The target is a nucleotidyltransferase from bacteria, and the sequence shown may be only one domain of it. The binder is a nanobody (VHH). Residues are numbered sequentially along each chain as shown, not by an antibody scheme.

Target sequence: MNNEIKIDIPHEKIAEFCKKNHIMKLSFFGSVLREDFGPDSDIDVLVDFIPGMGPGFFGLSHMELELSDIIGRKVDLRTPNELSRYFRDEVVSSARTEYAEG

Starting binder sequence: QVQLVESGGGLVQAGGSLRLSCAASGFTVSSYPMAWYRQAPGKEREWVAAIAAGDGRTKYADSVKGRFTISRDNAKNTVYLQMNSLKPEDTAVYYCYVHLDSDYWGQGTQVTVSA

The site on the target combines a greasy surface with scattered charges. Met24, Ile50, Pro51, Met53 and Pro80 offer apolar contacts. Lys25 and Arg88 are positive, while Asp48, Asp89 and Glu101 are negative.

In the starting design, the binder's CDR1 covers the region around Pro80, Arg88 and Asp89. CDR2 lies over Met24, Lys25, Asp48 and Glu101, and CDR3 reaches Pro51, Gly52 and Asn81. Two framework residues help: Tyr37 hydrogen-bonds to the backbone of target Pro51, and Trp47 rests against Ile50 and Met53.

Structures and binding effects alike are computed, by modelling each interface and scoring it; nothing here is measured. Each variant is compared with the running best, which at first is the starting design.

## P33S, R57A, K59D

Three binder residues change. Pro33 in CDR1 sits against target Asp48, Pro51 and Pro80. In CDR2, Arg57 lies on Ala100, and Lys59 contacts Met24 and Ile50 while forming a salt bridge with Glu101.

The combination is predicted to be strongly damaging, so the running best is unchanged. The model does not place the new side chains reliably, so there are no new contacts to read. One likely contributor is K59D, which puts a negative charge where a positive one faced Glu101, but the three mutations cannot be separated.

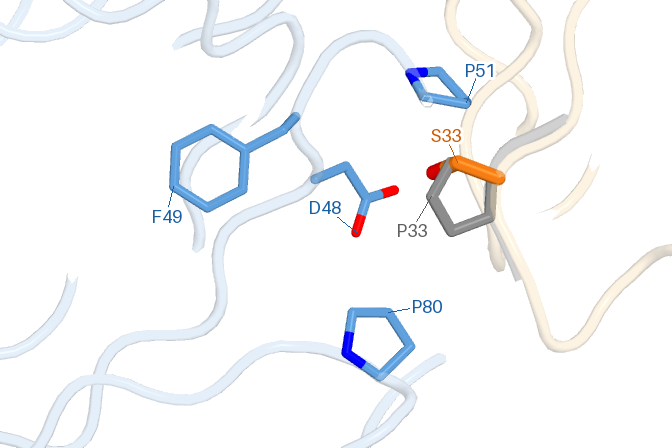
Close-up of P33S laid onto the earlier design's pose, with the old side chain in gray, the new one in orange and target residues Asp48, Phe49, Pro51 and Pro80 in blue. In every panel, a dashed line is a polar contact in that particular model; some don't hold up in repeat predictions, and the text doesn't count them.

## A53F, L100Y

Ala53 in CDR2 makes backbone hydrogen bonds to target Lys25 and Asp48. Leu100 in CDR3 makes one to Asn81. Both mutations introduce a large aromatic side chain.

The calculation disfavors the pair, and neither mutation is kept. The modelled interface is too uncertain to show what replaces the old contacts. Added bulk may disturb a close backbone contact, though which position matters more is unknown.

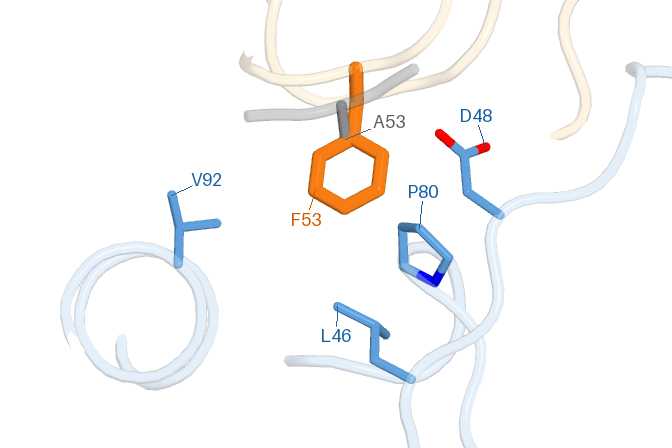
Close-up of A53F, with target residues Leu46, Asp48, Pro80 and Val92.

## A53T, Y97H, L100I

Ala53 and Leu100 still have the backbone hydrogen bonds described above. Tyr97, in CDR3, lies against target Pro51 and Gly52. This variant changes all three residues.

A strongly damaging effect is predicted, and the running best stands. Again the new contacts cannot be read with confidence. Replacing Tyr97 with the smaller histidine may weaken the cover over Pro51, but the result belongs to the whole set.

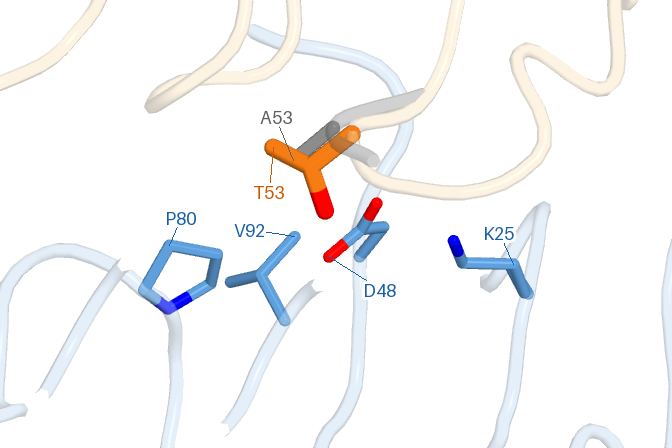
Close-up of A53T laid onto the earlier design's pose, with target residues Lys25, Asp48, Pro80 and Val92.

## A53S

Here Ala53 changes alone. Its backbone hydrogen bonds to target Lys25 and Asp48 are its main contribution, as its methyl side chain has no polar group to offer.

This mutation is predicted to be advantageous, and it is carried forward. Ser53 keeps both backbone hydrogen bonds and adds one to Asp48 through its side chain. A small hydroxyl probably suits this spot because it supplies polarity with very little extra volume.

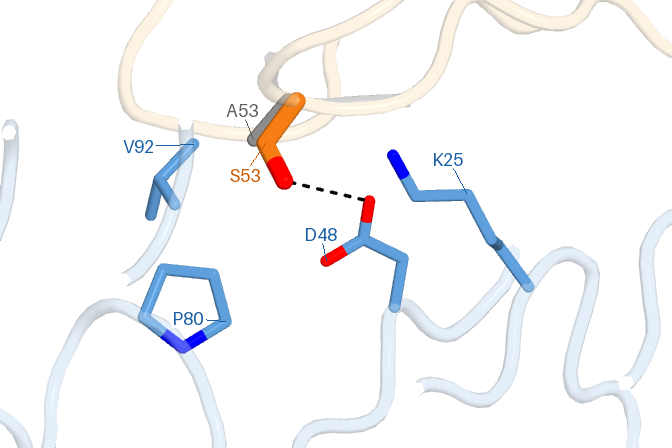
Close-up of A53S, with target residues Lys25, Asp48, Pro80 and Val92.

## A35E

Ala35, in CDR1, is a small residue resting against target Pro51. The mutation replaces it with a longer, negatively charged glutamate.

On its own, this change is predicted to be strongly damaging, and Ala35 stays. The model gives no dependable position for Glu35. The likely problem is a bulky charge in a place that held a small apolar contact with proline.

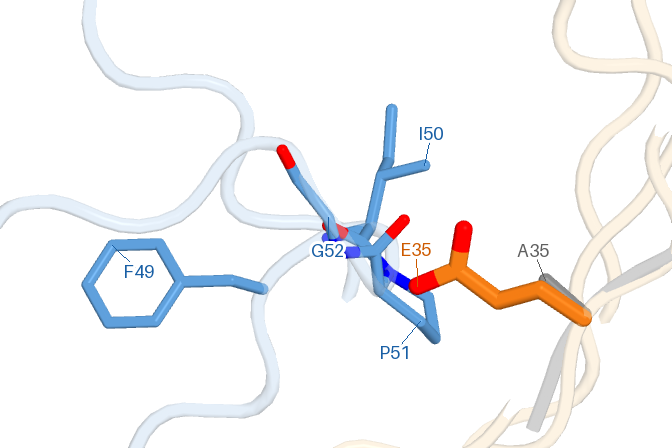
Close-up of A35E laid onto the earlier design's pose, with target residues Phe49, Ile50, Pro51 and Gly52.

## R57S, K59L

Both residues are in CDR2. Arg57 lies on target Ala100. Lys59 touches Met24, Ile50 and Glu101, and has a salt bridge with Glu101.

The calculation favors the pair, and both mutations join the running best. Leu59 still packs against Met24, Ile50 and Glu101, although the salt bridge is gone. Ser57 makes only slight contact with Met24, Lys25 and Ala100, and His99 elsewhere loses a backbone hydrogen bond to Asn81. An apolar side chain may match Met24 and Ile50 better than lysine does, but the gain is shared with R57S.

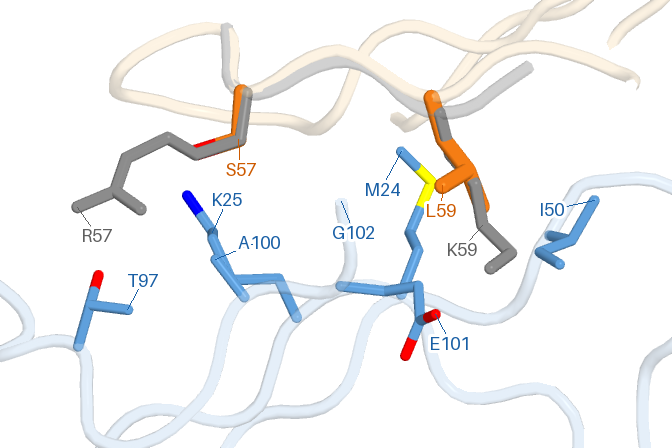
Close-up of R57S and K59L, with target residues Met24, Lys25, Ile50, Thr97, Ala100, Glu101 and Gly102.

## Y32S, Y97T

Tyr32 in CDR1 packs against target Pro80, Asn81 and Arg88, and hydrogen-bonds to Arg88. Tyr97 in CDR3 covers Pro51 and Gly52. Both aromatic residues become small polar ones.

The pair is strongly disfavored, and both tyrosines remain. Ser32 keeps only a slight contact with Pro80, and Thr97 a slight one with Pro51. Loss of aromatic surface at two places plausibly explains the drop, without showing how much each contributes.

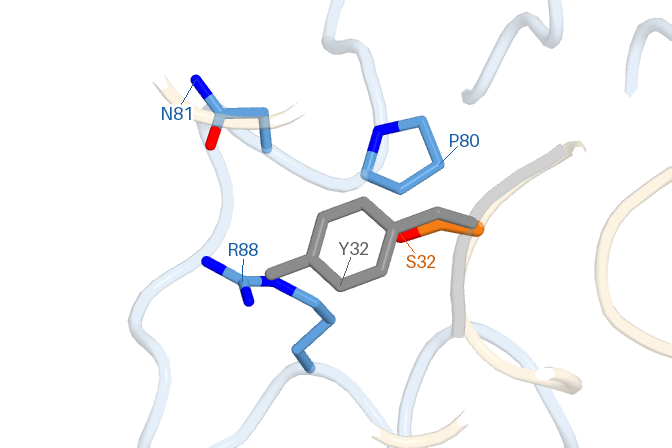
Close-up of Y32S, with target residues Pro80, Asn81 and Arg88.

## S31A, I51L, G54D

Ser31 in CDR1 packs on target Arg88 and hydrogen-bonds to Asp89. In CDR2, Ile51 grazes Met24, and Gly54 lies at the edge of Lys25 and Val92.

Together the mutations are predicted to be strongly damaging; none is adopted. Ala31 loses the hydrogen bond and only skims Pro80 and Arg88. Leu51 touches Met24 as lightly as before, while Asp54 now packs on Val92. The lost polar contact at position 31 and a charge beside apolar Val92 may both contribute.

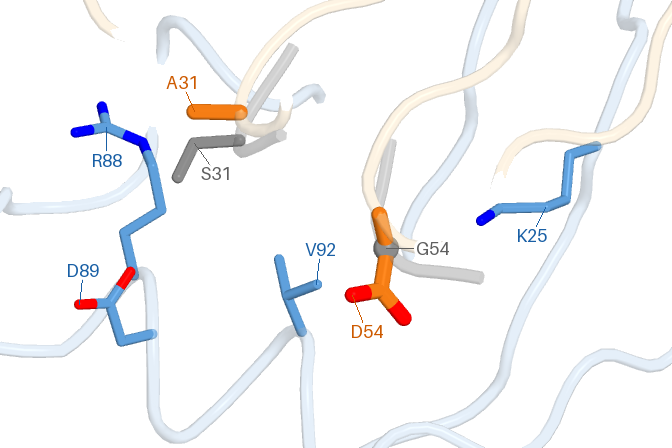
Close-up of S31A and G54D, with target residues Lys25, Arg88, Asp89 and Val92.

## A52D, D55W, L59V

All three positions are in CDR2. Ala52 packs on target Met24 and Lys25, Asp55 forms a salt bridge with Lys25, and Leu59 covers Met24, Ile50 and Glu101.

A strongly damaging effect is predicted, leaving the running best as it was. The new side chains have no reliable placement. D55W removes the negative partner of Lys25, which probably costs something, but the individual effects remain unresolved.

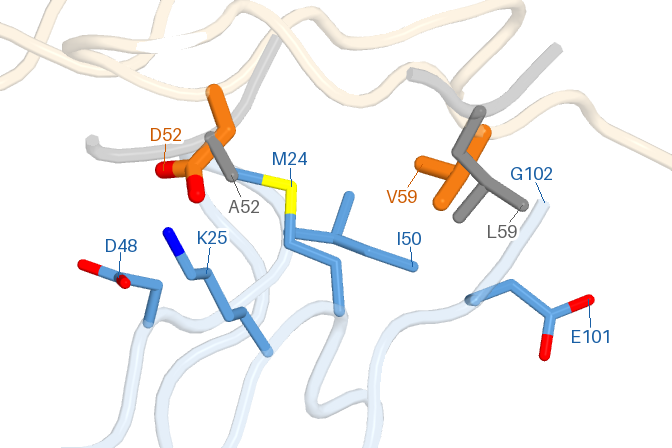
Close-up of A52D and L59V, with target residues Met24, Lys25, Asp48, Ile50, Glu101 and Gly102.

## D101Y

Asp101 is a CDR3 residue at the margin of the interface, with only slight contact to target Asn81. The mutation exchanges its charge for a large aromatic ring.

The change is predicted to be tolerated, with essentially no effect, so Asp101 is retained. Tyr101 also just touches Asn81, while His99 regains a backbone hydrogen bond to Asn81. The position probably contributes little because it barely meets the target.

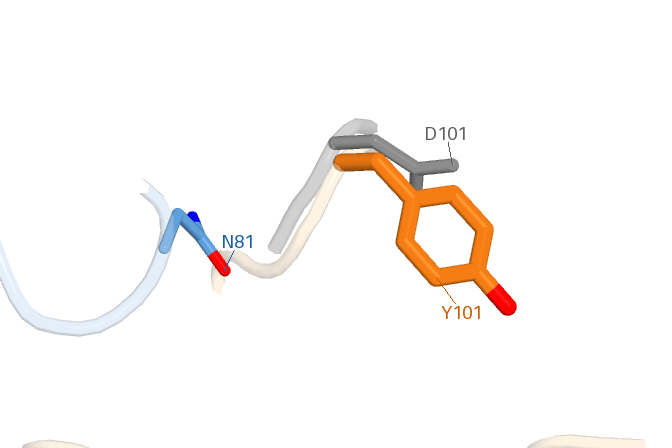
Close-up of D101Y, with target residue Asn81.

## S31R, P33L

Ser31 packs on target Arg88 and hydrogen-bonds to Asp89. Pro33, also in CDR1, now packs on Asp48 and Pro51. The variant makes both side chains larger, and position 31 becomes positively charged.

The calculation strongly disfavors this pair, and neither mutation is carried forward. No trustworthy contacts emerge for Arg31 or Leu33. A positive charge near Arg88 could be unfavorable, but the share due to P33L is unknown.

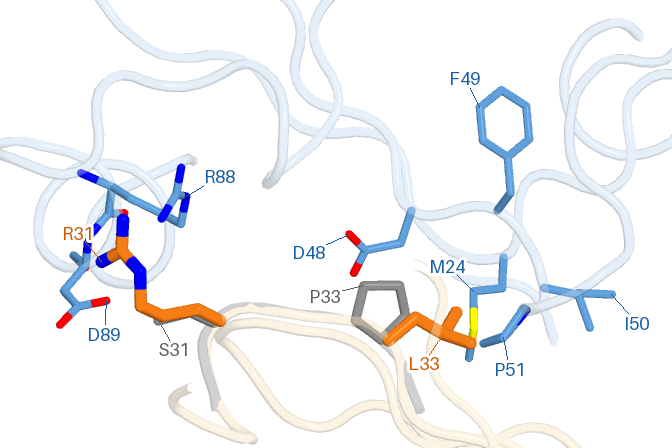
Close-up of S31R and P33L laid onto the earlier design's pose, with target residues Met24, Asp48, Phe49, Ile50, Pro51, Arg88 and Asp89.

## D101E

Asp101 is changed again, this time to glutamate. The negative charge stays and the side chain lengthens; the old residue only grazes target Asn81.

No meaningful change is predicted: the mutation is tolerated but not adopted. Glu101 of the binder makes the same slight contact with Asn81, consistent with a peripheral position.

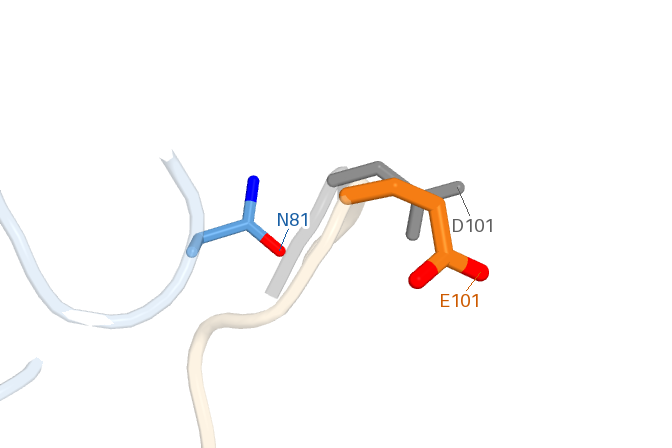
Close-up of D101E, with target residue Asn81.

## S53D, D55N, Y97L

Ser53 hydrogen-bonds to target Asp48 through its side chain, and to Lys25 and Asp48 through its backbone. Asp55 has its salt bridge with Lys25, and Tyr97 covers Pro51 and Gly52.

This combination is predicted to be strongly damaging, and all three original residues stay. Asp53 keeps the backbone hydrogen bonds, gains a salt bridge with Lys25 and packs on Val92, but its charge sits close to that of Asp48. Asn55 barely reaches Lys25, and Leu97 keeps Pro51 but not Gly52. Repulsion between the two aspartates may outweigh the new salt bridge, though the other losses could matter as much.

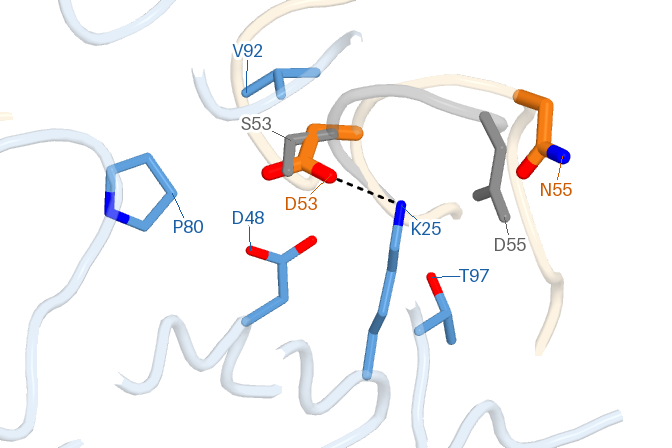
Close-up of S53D and D55N, with target residues Lys25, Asp48, Pro80, Val92 and Thr97.

## S31F, S53Y, D101P

Ser31 contacts target Arg88 and Asp89, Ser53 has its hydrogen bonds to Lys25 and Asp48, and Asp101 lightly touches Asn81.

The set is strongly disfavored, so the running best does not move. Phe31 still packs on Arg88 but cannot hydrogen-bond to Asp89 through its side chain. Tyr53 reaches Leu46, Pro80, Leu83 and Val92, yet loses its hydrogen bonds to Asp48. Tyr32 also loses its hydrogen bond to Arg88, while Pro33 gains contact with Pro80 and His99 a backbone hydrogen bond to Asn81. The added apolar contact apparently does not repay the lost polar ones.

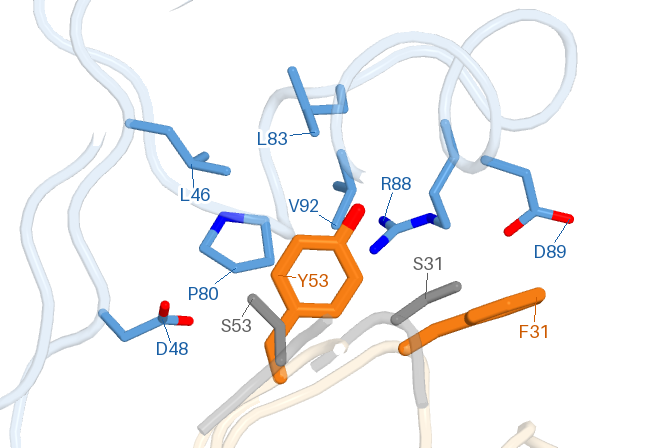
Close-up of S31F and S53Y, with target residues Leu46, Asp48, Pro80, Leu83, Arg88, Asp89 and Val92.

## S31K

Ser31 is changed alone, to lysine. The serine packs on target Arg88 and hydrogen-bonds to Asp89.

The mutation is predicted to be strongly damaging, and Ser31 is kept. Lys31 packs on both Arg88 and Asp89 and forms a salt bridge with Asp89; His99 also gains a backbone hydrogen bond to Asn81. These contacts do not explain the result. Repulsion from nearby Arg88 is one possible cost.

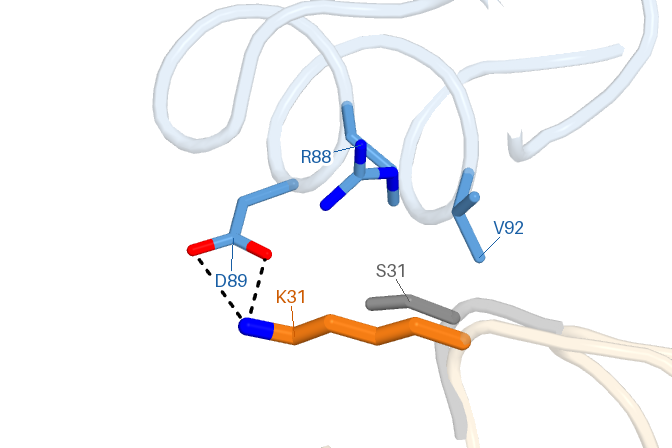
Close-up of S31K, with target residues Arg88, Asp89 and Val92.

## S30L, Y32H, H99R

Ser30 in CDR1 only brushes target Val92. Tyr32 packs on Pro80, Asn81 and Arg88, with a hydrogen bond to Arg88. His99 in CDR3 has no steady contact with the target.

Taken together, the mutations are predicted to be advantageous, and all three enter the running best. Leu30 lightly touches Val92 and Ser93, and Arg99 grazes Pro55. His32 keeps the packing on Pro80, Asn81 and Arg88 but loses the hydrogen bond. Its smaller aromatic ring evidently preserves the contact, yet the listed contacts do not show where the gain arises.

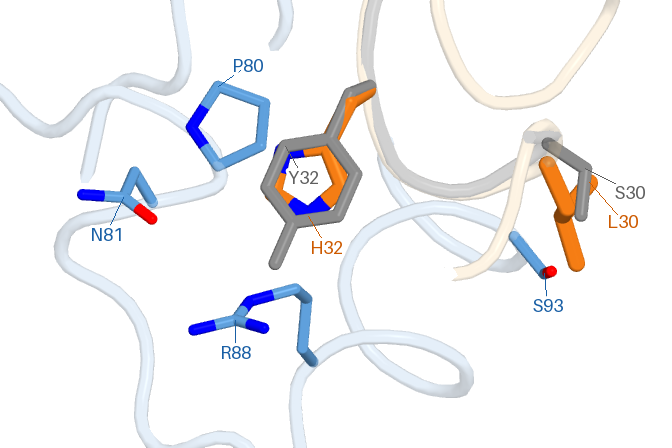
Close-up of S30L and Y32H, with target residues Pro80, Asn81, Arg88 and Ser93.

## The best design

The best design overall is this last one, carrying S30L, Y32H, A53S, R57S, K59L and H99R. It is predicted to be strongly advantageous over the starting design.

Final binder sequence: QVQLVESGGGLVQAGGSLRLSCAASGFTVLSHPMAWYRQAPGKEREWVAAIASGDGSTLYADSVKGRFTISRDNAKNTVYLQMNSLKPEDTAVYYCYVRLDSDYWGQGTQVTVSA

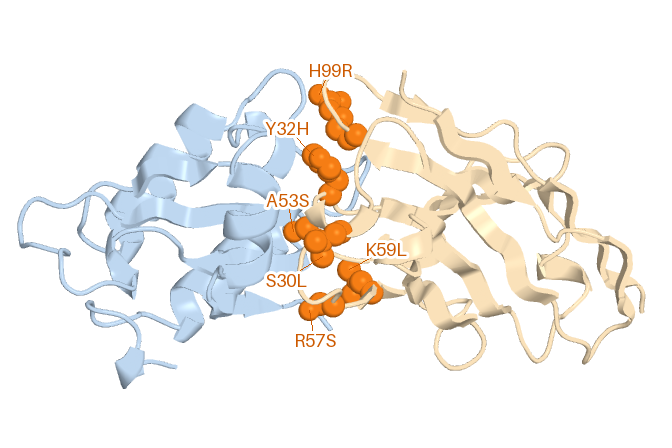
The whole final complex, with the target in pale blue, the binder in pale orange and the side chains that differ from the start shown as orange spheres.

## What this target wants from a binder

The predictions favor a small, polar residue at position 53, beside target Lys25 and Asp48. Serine is the clearest case, since it was tested alone. Larger or charged replacements there were disfavored, though always alongside other mutations.

Position 31 favors serine, which meets Arg88 and Asp89. Lysine alone is strongly disfavored despite its salt bridge, and the combinations with alanine, arginine or phenylalanine fare no better. Position 35 favors a small apolar residue against Pro51; glutamate is a poor fit.

Other preferences are less certain. Leucine at 59 suits the apolar surface of Met24 and Ile50, but its gain came with R57S. An aromatic residue at 32 seems useful against Pro80 and Arg88, and histidine is acceptable in the winning combination. Tyr97 over Pro51 and Gly52, Pro33 near Asp48 and Pro51, and Asp55 facing Lys25 look worth keeping, because every variant that changed them was disfavored, always in combination.

Position 101 is freer: tyrosine and glutamate are both tolerated. Overall, the predictions favor matching the apolar patches, keeping the small polar contacts, and avoiding added charge or bulk where the fit is already close. An extra contact, even a salt bridge, is not by itself a sign of a better design.